User: Which sequences are we starting from?

Model: The target, a peptidase A2 domain-containing protein from unclassified Nitrososphaerota, is: MTNLQLTALNSRFYAPCTAHGEKIRNLHAMIDTGSNVTAVRSDICQDLSLLHAGTLPMGCVHGAHADMLVQRYFCTITLGKKDRRIIVYELGKLVEGGNAIDAILGLNMLEGCRMTLDWERMEGTLEV

The starting 91-residue minibinder is: HRRRTLERELPLADPDQVVQLQFDTPNDKFDVFVDLFPGGGWELLLLNARTKEVASVRLKPGESRTATARLPGAVVVVDLDARRVRLDYED

A model of the two together, with the target as the first chain:
Amino acid sequence: MTNLQLTALNSRFYAPCTAHGEKIRNLHAMIDTGSNVTAVRSDICQDLSLLHAGTLPMGCVHGAHADMLVQRYFCTITLGKKDRRIIVYELGKLVEGGNAIDAILGLNMLEGCRMTLDWERMEGTLEV
Amino acid sequence: HRRRTLERELPLADPDQVVQLQFDTPNDKFDVFVDLFPGGGWELLLLNARTKEVASVRLKPGESRTATARLPGAVVVVDLDARRVRLDYED
């Protein structure tokens, strides 16, 4: 069991994690309990040379509506001391409070974890 | 060459989740992904993490509740109703 200290910015919480491809990259990853999937910025997916997992119409991705195609990649993400081999969805550039967000960690990454959030103190922990 | 079978339960806690199972064999690591789409379609992906070989099957709503994906030396069968994943592989 590893306890991660979460970083808070603009009432959102971020977990320290890394993505693994041809090289390893630290991710500024926002926790999103409203997402079933994990998404990583498209330029990061390309920089890591991730293996392509095929495309989906946007209507197959929660929170999306359109006839657009969404690229997906196989990716290993390390959260705490655990490596998880998952499919990540391509994410367009996203800025939160003047900071670029590299990734969104969804329920497939949070399953089996215990999270404690304190919006009064702007503190959080994630037990992995 | 010997044929081996591994069988695991499909852990479907939520009907719109992406489920992933890992099968470690003596020579390979296989990842099986089952993605249930809104509207009832679904997808099965089989990855050999060592060789980077990928097989996929995508099913329309109502088409089938079972699917088979094939790679050299490995076959996975998923049955959503039985909640069963079966990997046959060559040792």
């Amino acid at each position: 069991m590893t306890n991660l200290q979460l970083t808070a910015l603009n009432s959102r919480f971020y977990a320290p994690c890394t993505a693994h491809g041809e090289k390893i990259r630290n991710l500024h990853a926002m926790i999103d309990t409203g997402s079933n999937v994990t998404a990583v910025r498209s330029d990061i997916c390309q920089d890591l040379s991730l293996l392509h997992a095929g495309t989906l119409p946007m209507g197959c991705v929660h929170g999306a509506h359109a006839d657009m195609l969404v690229q997906r990649y196989f990716c290993t993400i390390t959260l705490g001391k655990k490596d998880r081999r998952i499919i990540v969805y391509e994410l367009g550039k996203l800025v939160e409070g003047g900071n670029a967000i590299d990734a969104i960690l969804g329920l497939n990454m949070l399953e089996g974890c215990r999270m404690t959030l304190d919006w009064e103190r702007m503190e959080g922990t994630l037990e992995v | 060459h010997r044929r081996r079978t591994l069988e695991r339960e499909l852990p479907l806690a939520d009907p719109d989740q992406v489920v992933q199972l890992q099968f470690d064999t003596p020579n390979d690591k296989f990842d099986v992904f089952v993605d249930l789409f809104p509207g009832g379609g679904w997808e099965l992906l089989l990855l050999n993490a060592r060789t980077k070989e990928v097989a996929s099957v995508r099913l329309k709503p109502g088409e089938s509740r079972t699917a088979t994906a094939r790679l050299p030396g490995a076959v996975v069968v998923v049955d959503l109703d039985a909640r069963r994943v079966r990997l046959d592989y060559e040792d």

User: What is the site like?

Model: The target offers a hydrophobic patch of Phe74, Ile86 and Ile87, flanked by Arg72 and Arg85, with Leu56, Cys60 and a loop around Asn36 nearby. Nothing here is measured: structures and effects on binding are all model predictions.

User: What do p.Asp35Tyr and p.Leu47Val do to the binder?

Model: The mutant ranks far lower, with no reliable placement on the target. Asp35 originally forms a salt bridge with target Arg72 and a hydrogen bond to target Tyr89, while Leu47 rests against target Phe74. Tyrosine lacks the charge and valine has less reach, so either could be responsible.

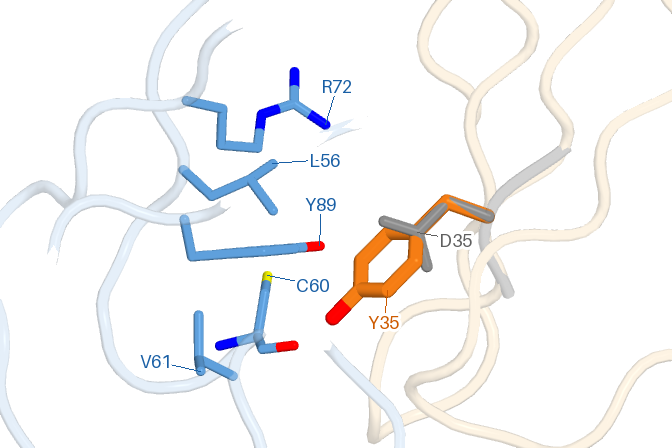
Replacement p.Asp35Tyr overlaid on the earlier pose near target Arg72 and Tyr89, with old side chains gray, new ones orange and target residues blue. In every panel, a dashed line is a polar contact in that particular model; some don't hold up in repeat predictions, and the text doesn't count them.

User: What about p.Asp31Tyr with p.Phe33Gln?

Model: Predicted affinity falls sharply, and the docking is uncertain. Asp31 pairs with target Arg85, and Phe33 covers the target's hydrophobic patch. Removing the charge and putting a polar amide against that patch plausibly undermines both contacts.

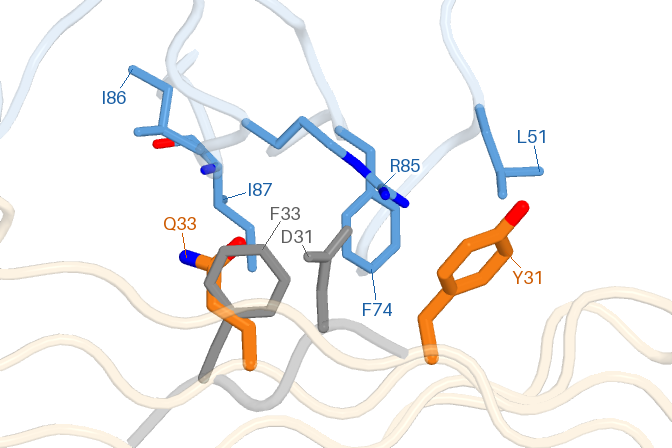
Replacements p.Asp31Tyr and p.Phe33Gln beside target Phe74, Arg85, Ile86 and Ile87.

User: And p.Lys29Arg with p.Glu43Ser?

Model: This mutant ranks much lower and has no dependable binding geometry. Arginine keeps loop position 29 positive, where lysine already sits near the like-charged target Arg85. Serine cannot reproduce Glu43's salt bridge to target Arg72, which may be the greater cost.

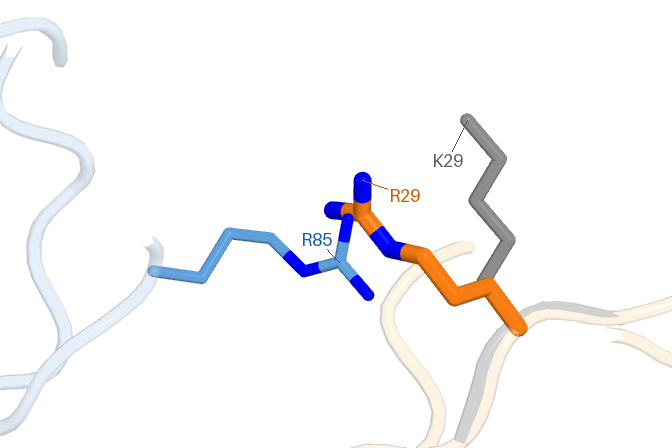
Replacement p.Lys29Arg overlaid on the earlier pose near target Arg85.

User: How do p.Gln20Glu and p.Glu43Thr fare?

Model: Predicted affinity drops steeply, with no trustworthy pose. Gln20 hydrogen-bonds to the backbone of target Arg85, and glutamate lacks its amide donor. Threonine removes a charged partner of target Arg72. The two effects cannot be separated here.

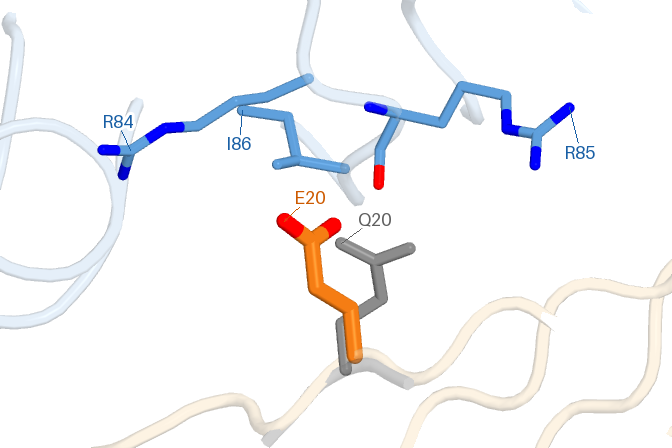
Replacement p.Gln20Glu near target Arg84, Arg85 and Ile86.

User: What happens with p.Asp16Ala and p.Asp24Ser?

Model: The mutant ranks higher and becomes the current lead. Loop position 16 trades a backbone hydrogen bond with target Asn36 for a glancing contact, while position 24 has no lasting target contact either way. Elsewhere, binder Leu45 gains packing against target Phe74 and Ile87, binder Arg58 meets target Leu56, and binder Lys29 no longer crowds target Arg85. The benefit may therefore be indirect.

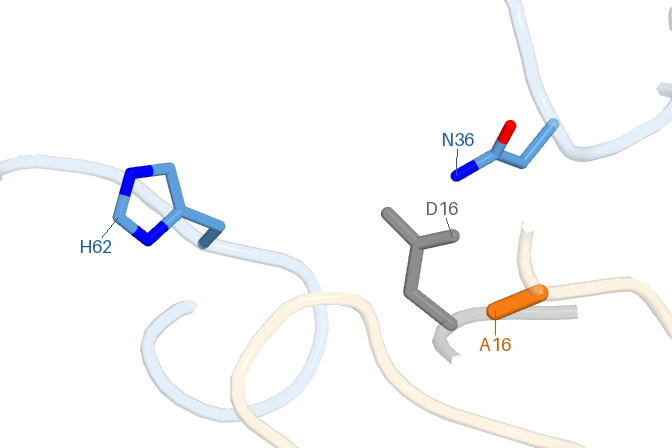
Replacement p.Asp16Ala near target Asn36 and His62.

User: Building on that, what about p.Phe33Leu and p.Glu43Asp?

Model: Predicted affinity falls a long way. Leu33 still meets the target's hydrophobic patch, and Asp43 still pairs with target Arg72, so the contacts alone don't explain it. Both side chains are smaller and may fit less well.

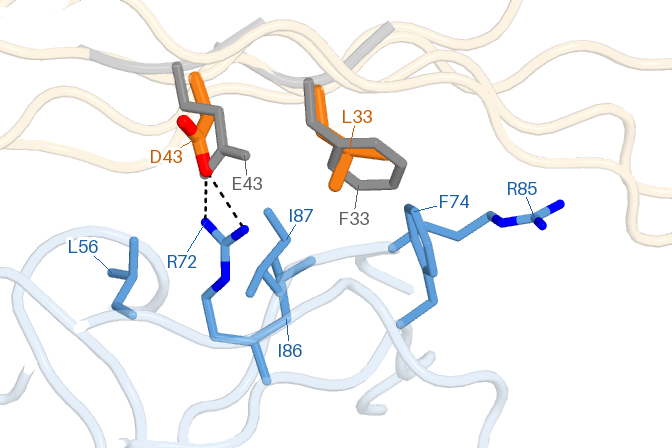
Replacements p.Phe33Leu and p.Glu43Asp with target Arg72, Phe74, Ile86 and Ile87.

User: And p.Leu45Pro with p.Leu47Val?

Model: They rank far below the current lead, leaving the complex poorly defined. Both leucines lie on the binder's fourth strand against target Phe74, with Leu45 also reaching target Ala53 and Ile87. Proline removes a backbone hydrogen-bond donor and could distort the strand, while valine offers less surface.

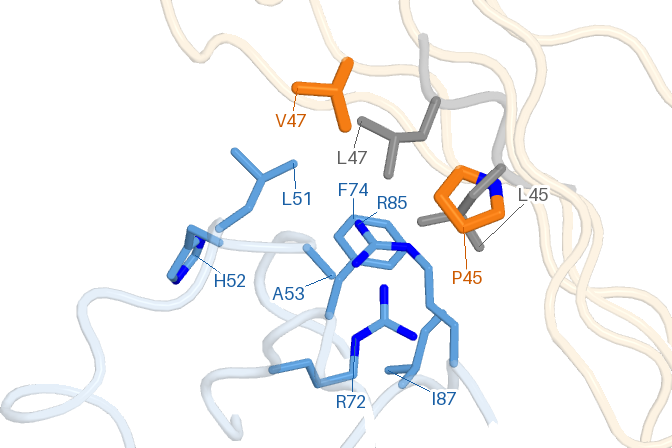
Replacements p.Leu45Pro and p.Leu47Val near target Ala53, Phe74 and Ile87.

User: What do p.Phe33Leu and p.Leu47Ile give?

Model: A large fall in predicted affinity, and no convincing docked arrangement. Both original residues contact target Phe74. The replacements stay hydrophobic but lose a ring and move a branch point, suggesting that shape matters at this patch.

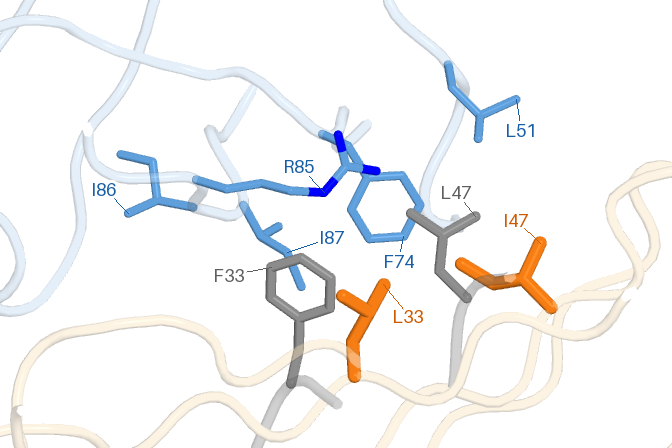
Replacements p.Phe33Leu and p.Leu47Ile near target Phe74, Ile86 and Ile87.

User: How about p.Leu12Pro with p.Gln20Glu?

Model: This mutant ranks far higher and is now the current lead. Position 12 has no stable target contact before or after. Position 20 leaves target Arg85 and only grazes target Ile87 and Asn108 as the binder repositions.

Binder Ala16 now makes a backbone hydrogen bond with target Gly63, and binder Gln17 bonds to the backbones of target Gly34 and Asn36. These appear to outweigh losing the Asp35 bond to target Tyr89 and the Leu45 contact with target Ile87. Proline may stiffen the loop, though neither replacement is isolated. Glu20's presence here also points to Thr43 as the likelier problem earlier.

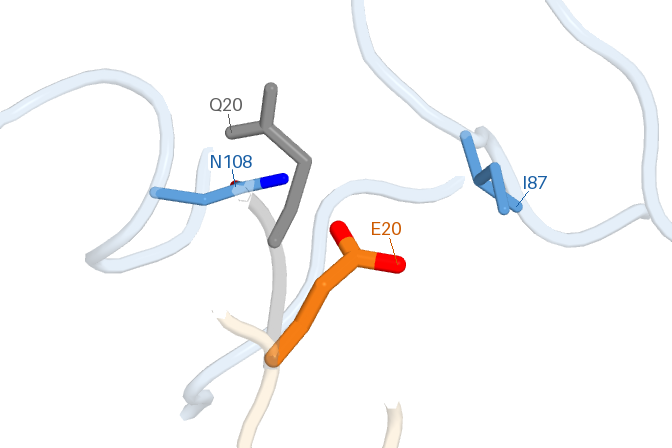
Replacement p.Gln20Glu near target Ile87 and Asn108, with the old binder overlaid on the new pose.

User: From there, what about p.Phe33Tyr and p.Leu45Trp?

Model: Predicted affinity falls. Tyr33 keeps the hydrophobic patch but loses target Arg85. Trp45 presses against target Ala53 and Phe74, which leucine only brushes, while binder Val54 loses target Phe74. The extra bulk may displace useful packing.

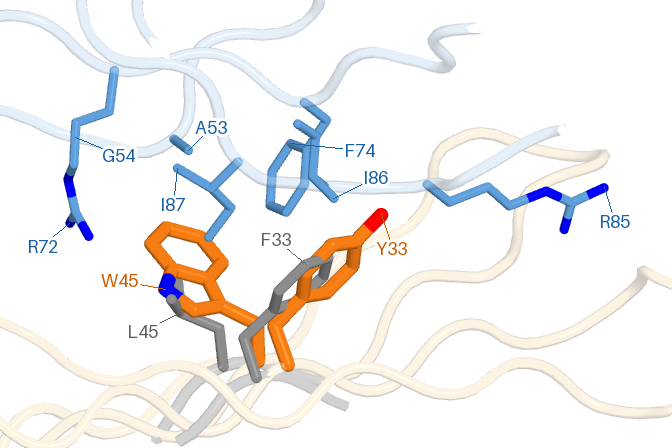
Replacements p.Phe33Tyr and p.Leu45Trp with target Ala53, Phe74 and Arg85.

User: And p.Val18Leu with p.Asp31Arg?

Model: The ranking is essentially unchanged, so the current lead stays. Leu18 keeps valine's backbone bonds to target Asn36 and Val61 and adds contact with target Cys60. Arg31 still lies against target Arg85, but like charges replace the salt bridge. A gain may offset a loss, or neither may matter much.

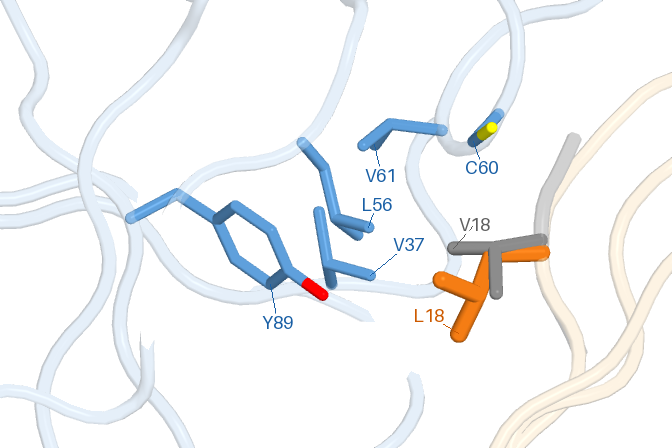
Replacement p.Val18Leu near target Cys60 and Val61.

User: What follows from p.Asp14Leu and p.Val19Leu?

Model: The mutant ranks much lower. Both positions give up light contact with target Asn36, and Leu19 meets target Ile86 instead. The binder shifts, breaking the bonds from Ala16 to target Gly63 and from Gln17 to target Gly34. The added hydrophobic contact apparently cannot compensate.

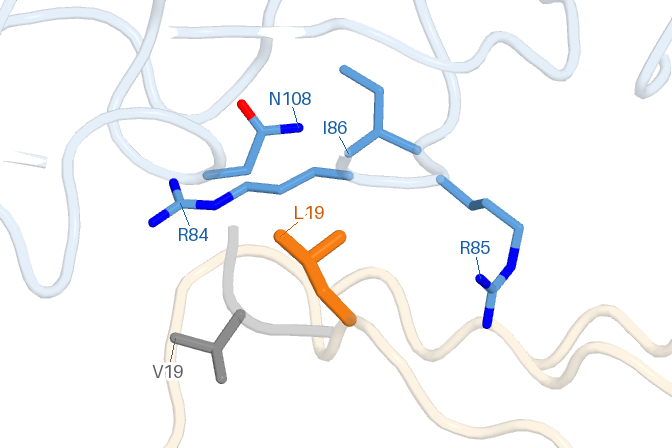
Replacement p.Val19Leu near target Ile86, with the old binder overlaid on the new pose.

User: What about p.Glu20Met and p.Asp31Glu?

Model: Predicted affinity falls markedly. Met20 nestles against target Asn36, Val37 and Asn108, where glutamate makes little contact, and Glu31 retains the salt bridge to target Arg85. These contacts offer no clear reason for the decline.

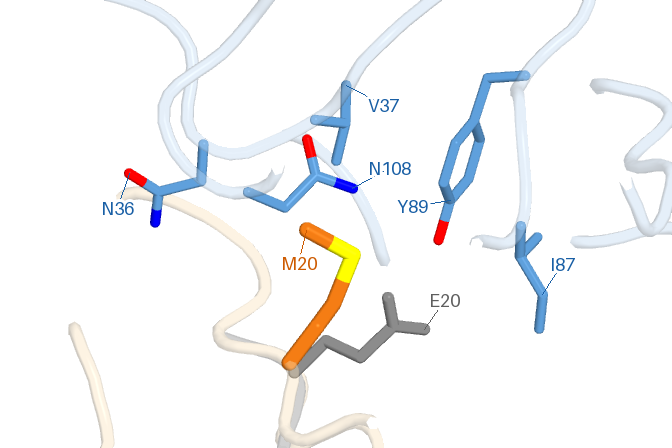
Replacement p.Glu20Met among target Asn36, Val37 and Asn108.

User: And p.Phe33Leu with p.Leu45Met?

Model: This pair ranks far lower, and its position on the target is unresolved. Leu45 only skims the target, whereas Phe33 spans the hydrophobic patch and target Arg85. Every mutant carrying Leu33 fares badly, which implicates the missing ring, although each has a second replacement.

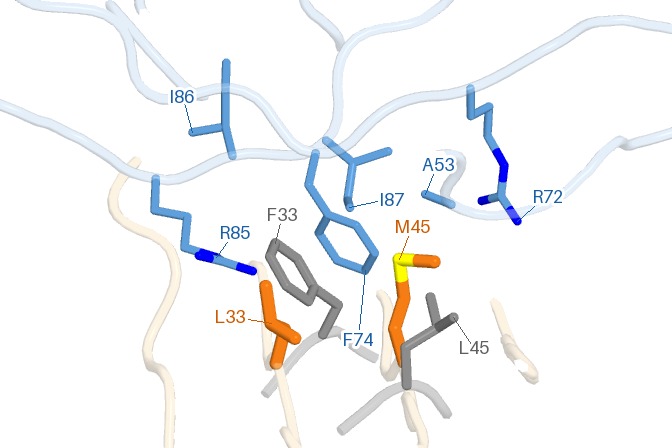
Replacements p.Phe33Leu and p.Leu45Met near target Phe74, Arg85 and Ile87.

User: How do p.Gln22His and p.Lys52Ser compare?

Model: Predicted affinity holds about level, and the current lead is kept. Histidine preserves glutamine's hydrogen bond to the backbone of target Arg85, and serine, like lysine, contacts target Leu51. Both roles seem to tolerate a different side chain.

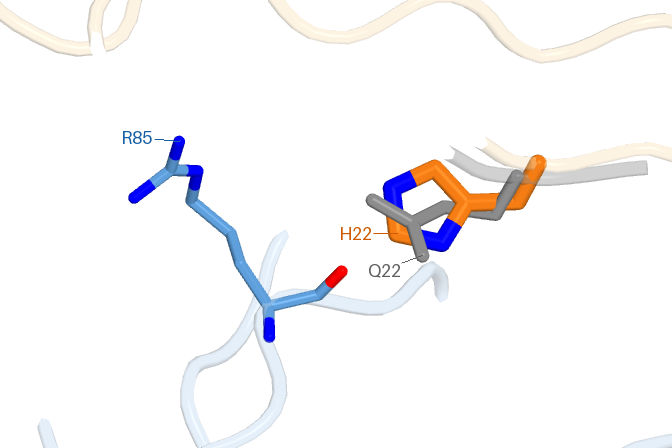
Replacement p.Gln22His beside target Arg85.

User: What about p.Gln22Val and p.Ala49Pro?

Model: The mutant ranks far lower. Valine's side chain cannot hydrogen-bond, and position 22 loses its hold on target Arg85, although Pro49 lies closer against that residue than alanine does. The binder moves, and Ala16 and Gln17 lose their bonds to target Gly63, Gly34 and Asn36. Either replacement could drive that shift.

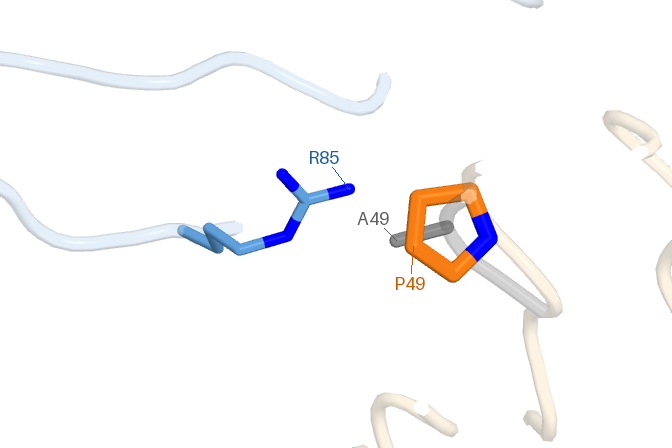
Replacement p.Ala49Pro beside target Arg85.

User: Which design is best overall?

Model: The one carrying p.Leu12Pro, p.Asp16Ala, p.Gln20Glu and p.Asp24Ser. It ranks far above the start, with a confidently predicted interface.

Its sequence is: HRRRTLERELPPADPAQVVELQFSTPNDKFDVFVDLFPGGGWELLLLNARTKEVASVRLKPGESRTATARLPGAVVVVDLDARRVRLDYED

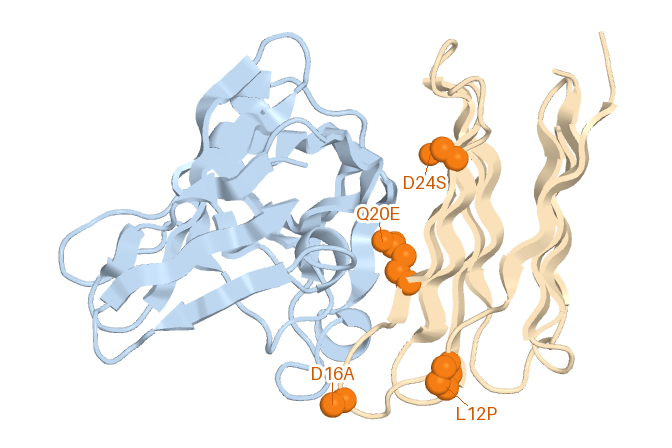
The final complex, with the target pale blue, the binder pale orange and side chains differing from the start as orange spheres.

User: So what does this target want from a binder?

Model: The predictions favor a well-fitted hydrophobic center: binder Phe33 over target Phe74, Ile86 and Ile87, supported by Leu47 and Val54. Binder Phe37 and Pro38 cover target Cys60.

Around that, they favor acidic binder residues, with Asp35 and Glu43 facing target Arg72, and Asp28 and Asp31 facing target Arg85, though the charge at 31 seems negotiable. Binder position 22 suits a hydrogen-bonding side chain, and loop residues 16 to 18 should stay placed to bond with target Gly34, Asn36, Val61 and Gly63.

They disfavor replacing Phe33, shortening Glu43, putting beta-branched residues at 47 or proline at 45, and adding hydrophobic contact at the loop's expense. Because all replacements come in pairs, these preferences for individual positions remain inferences.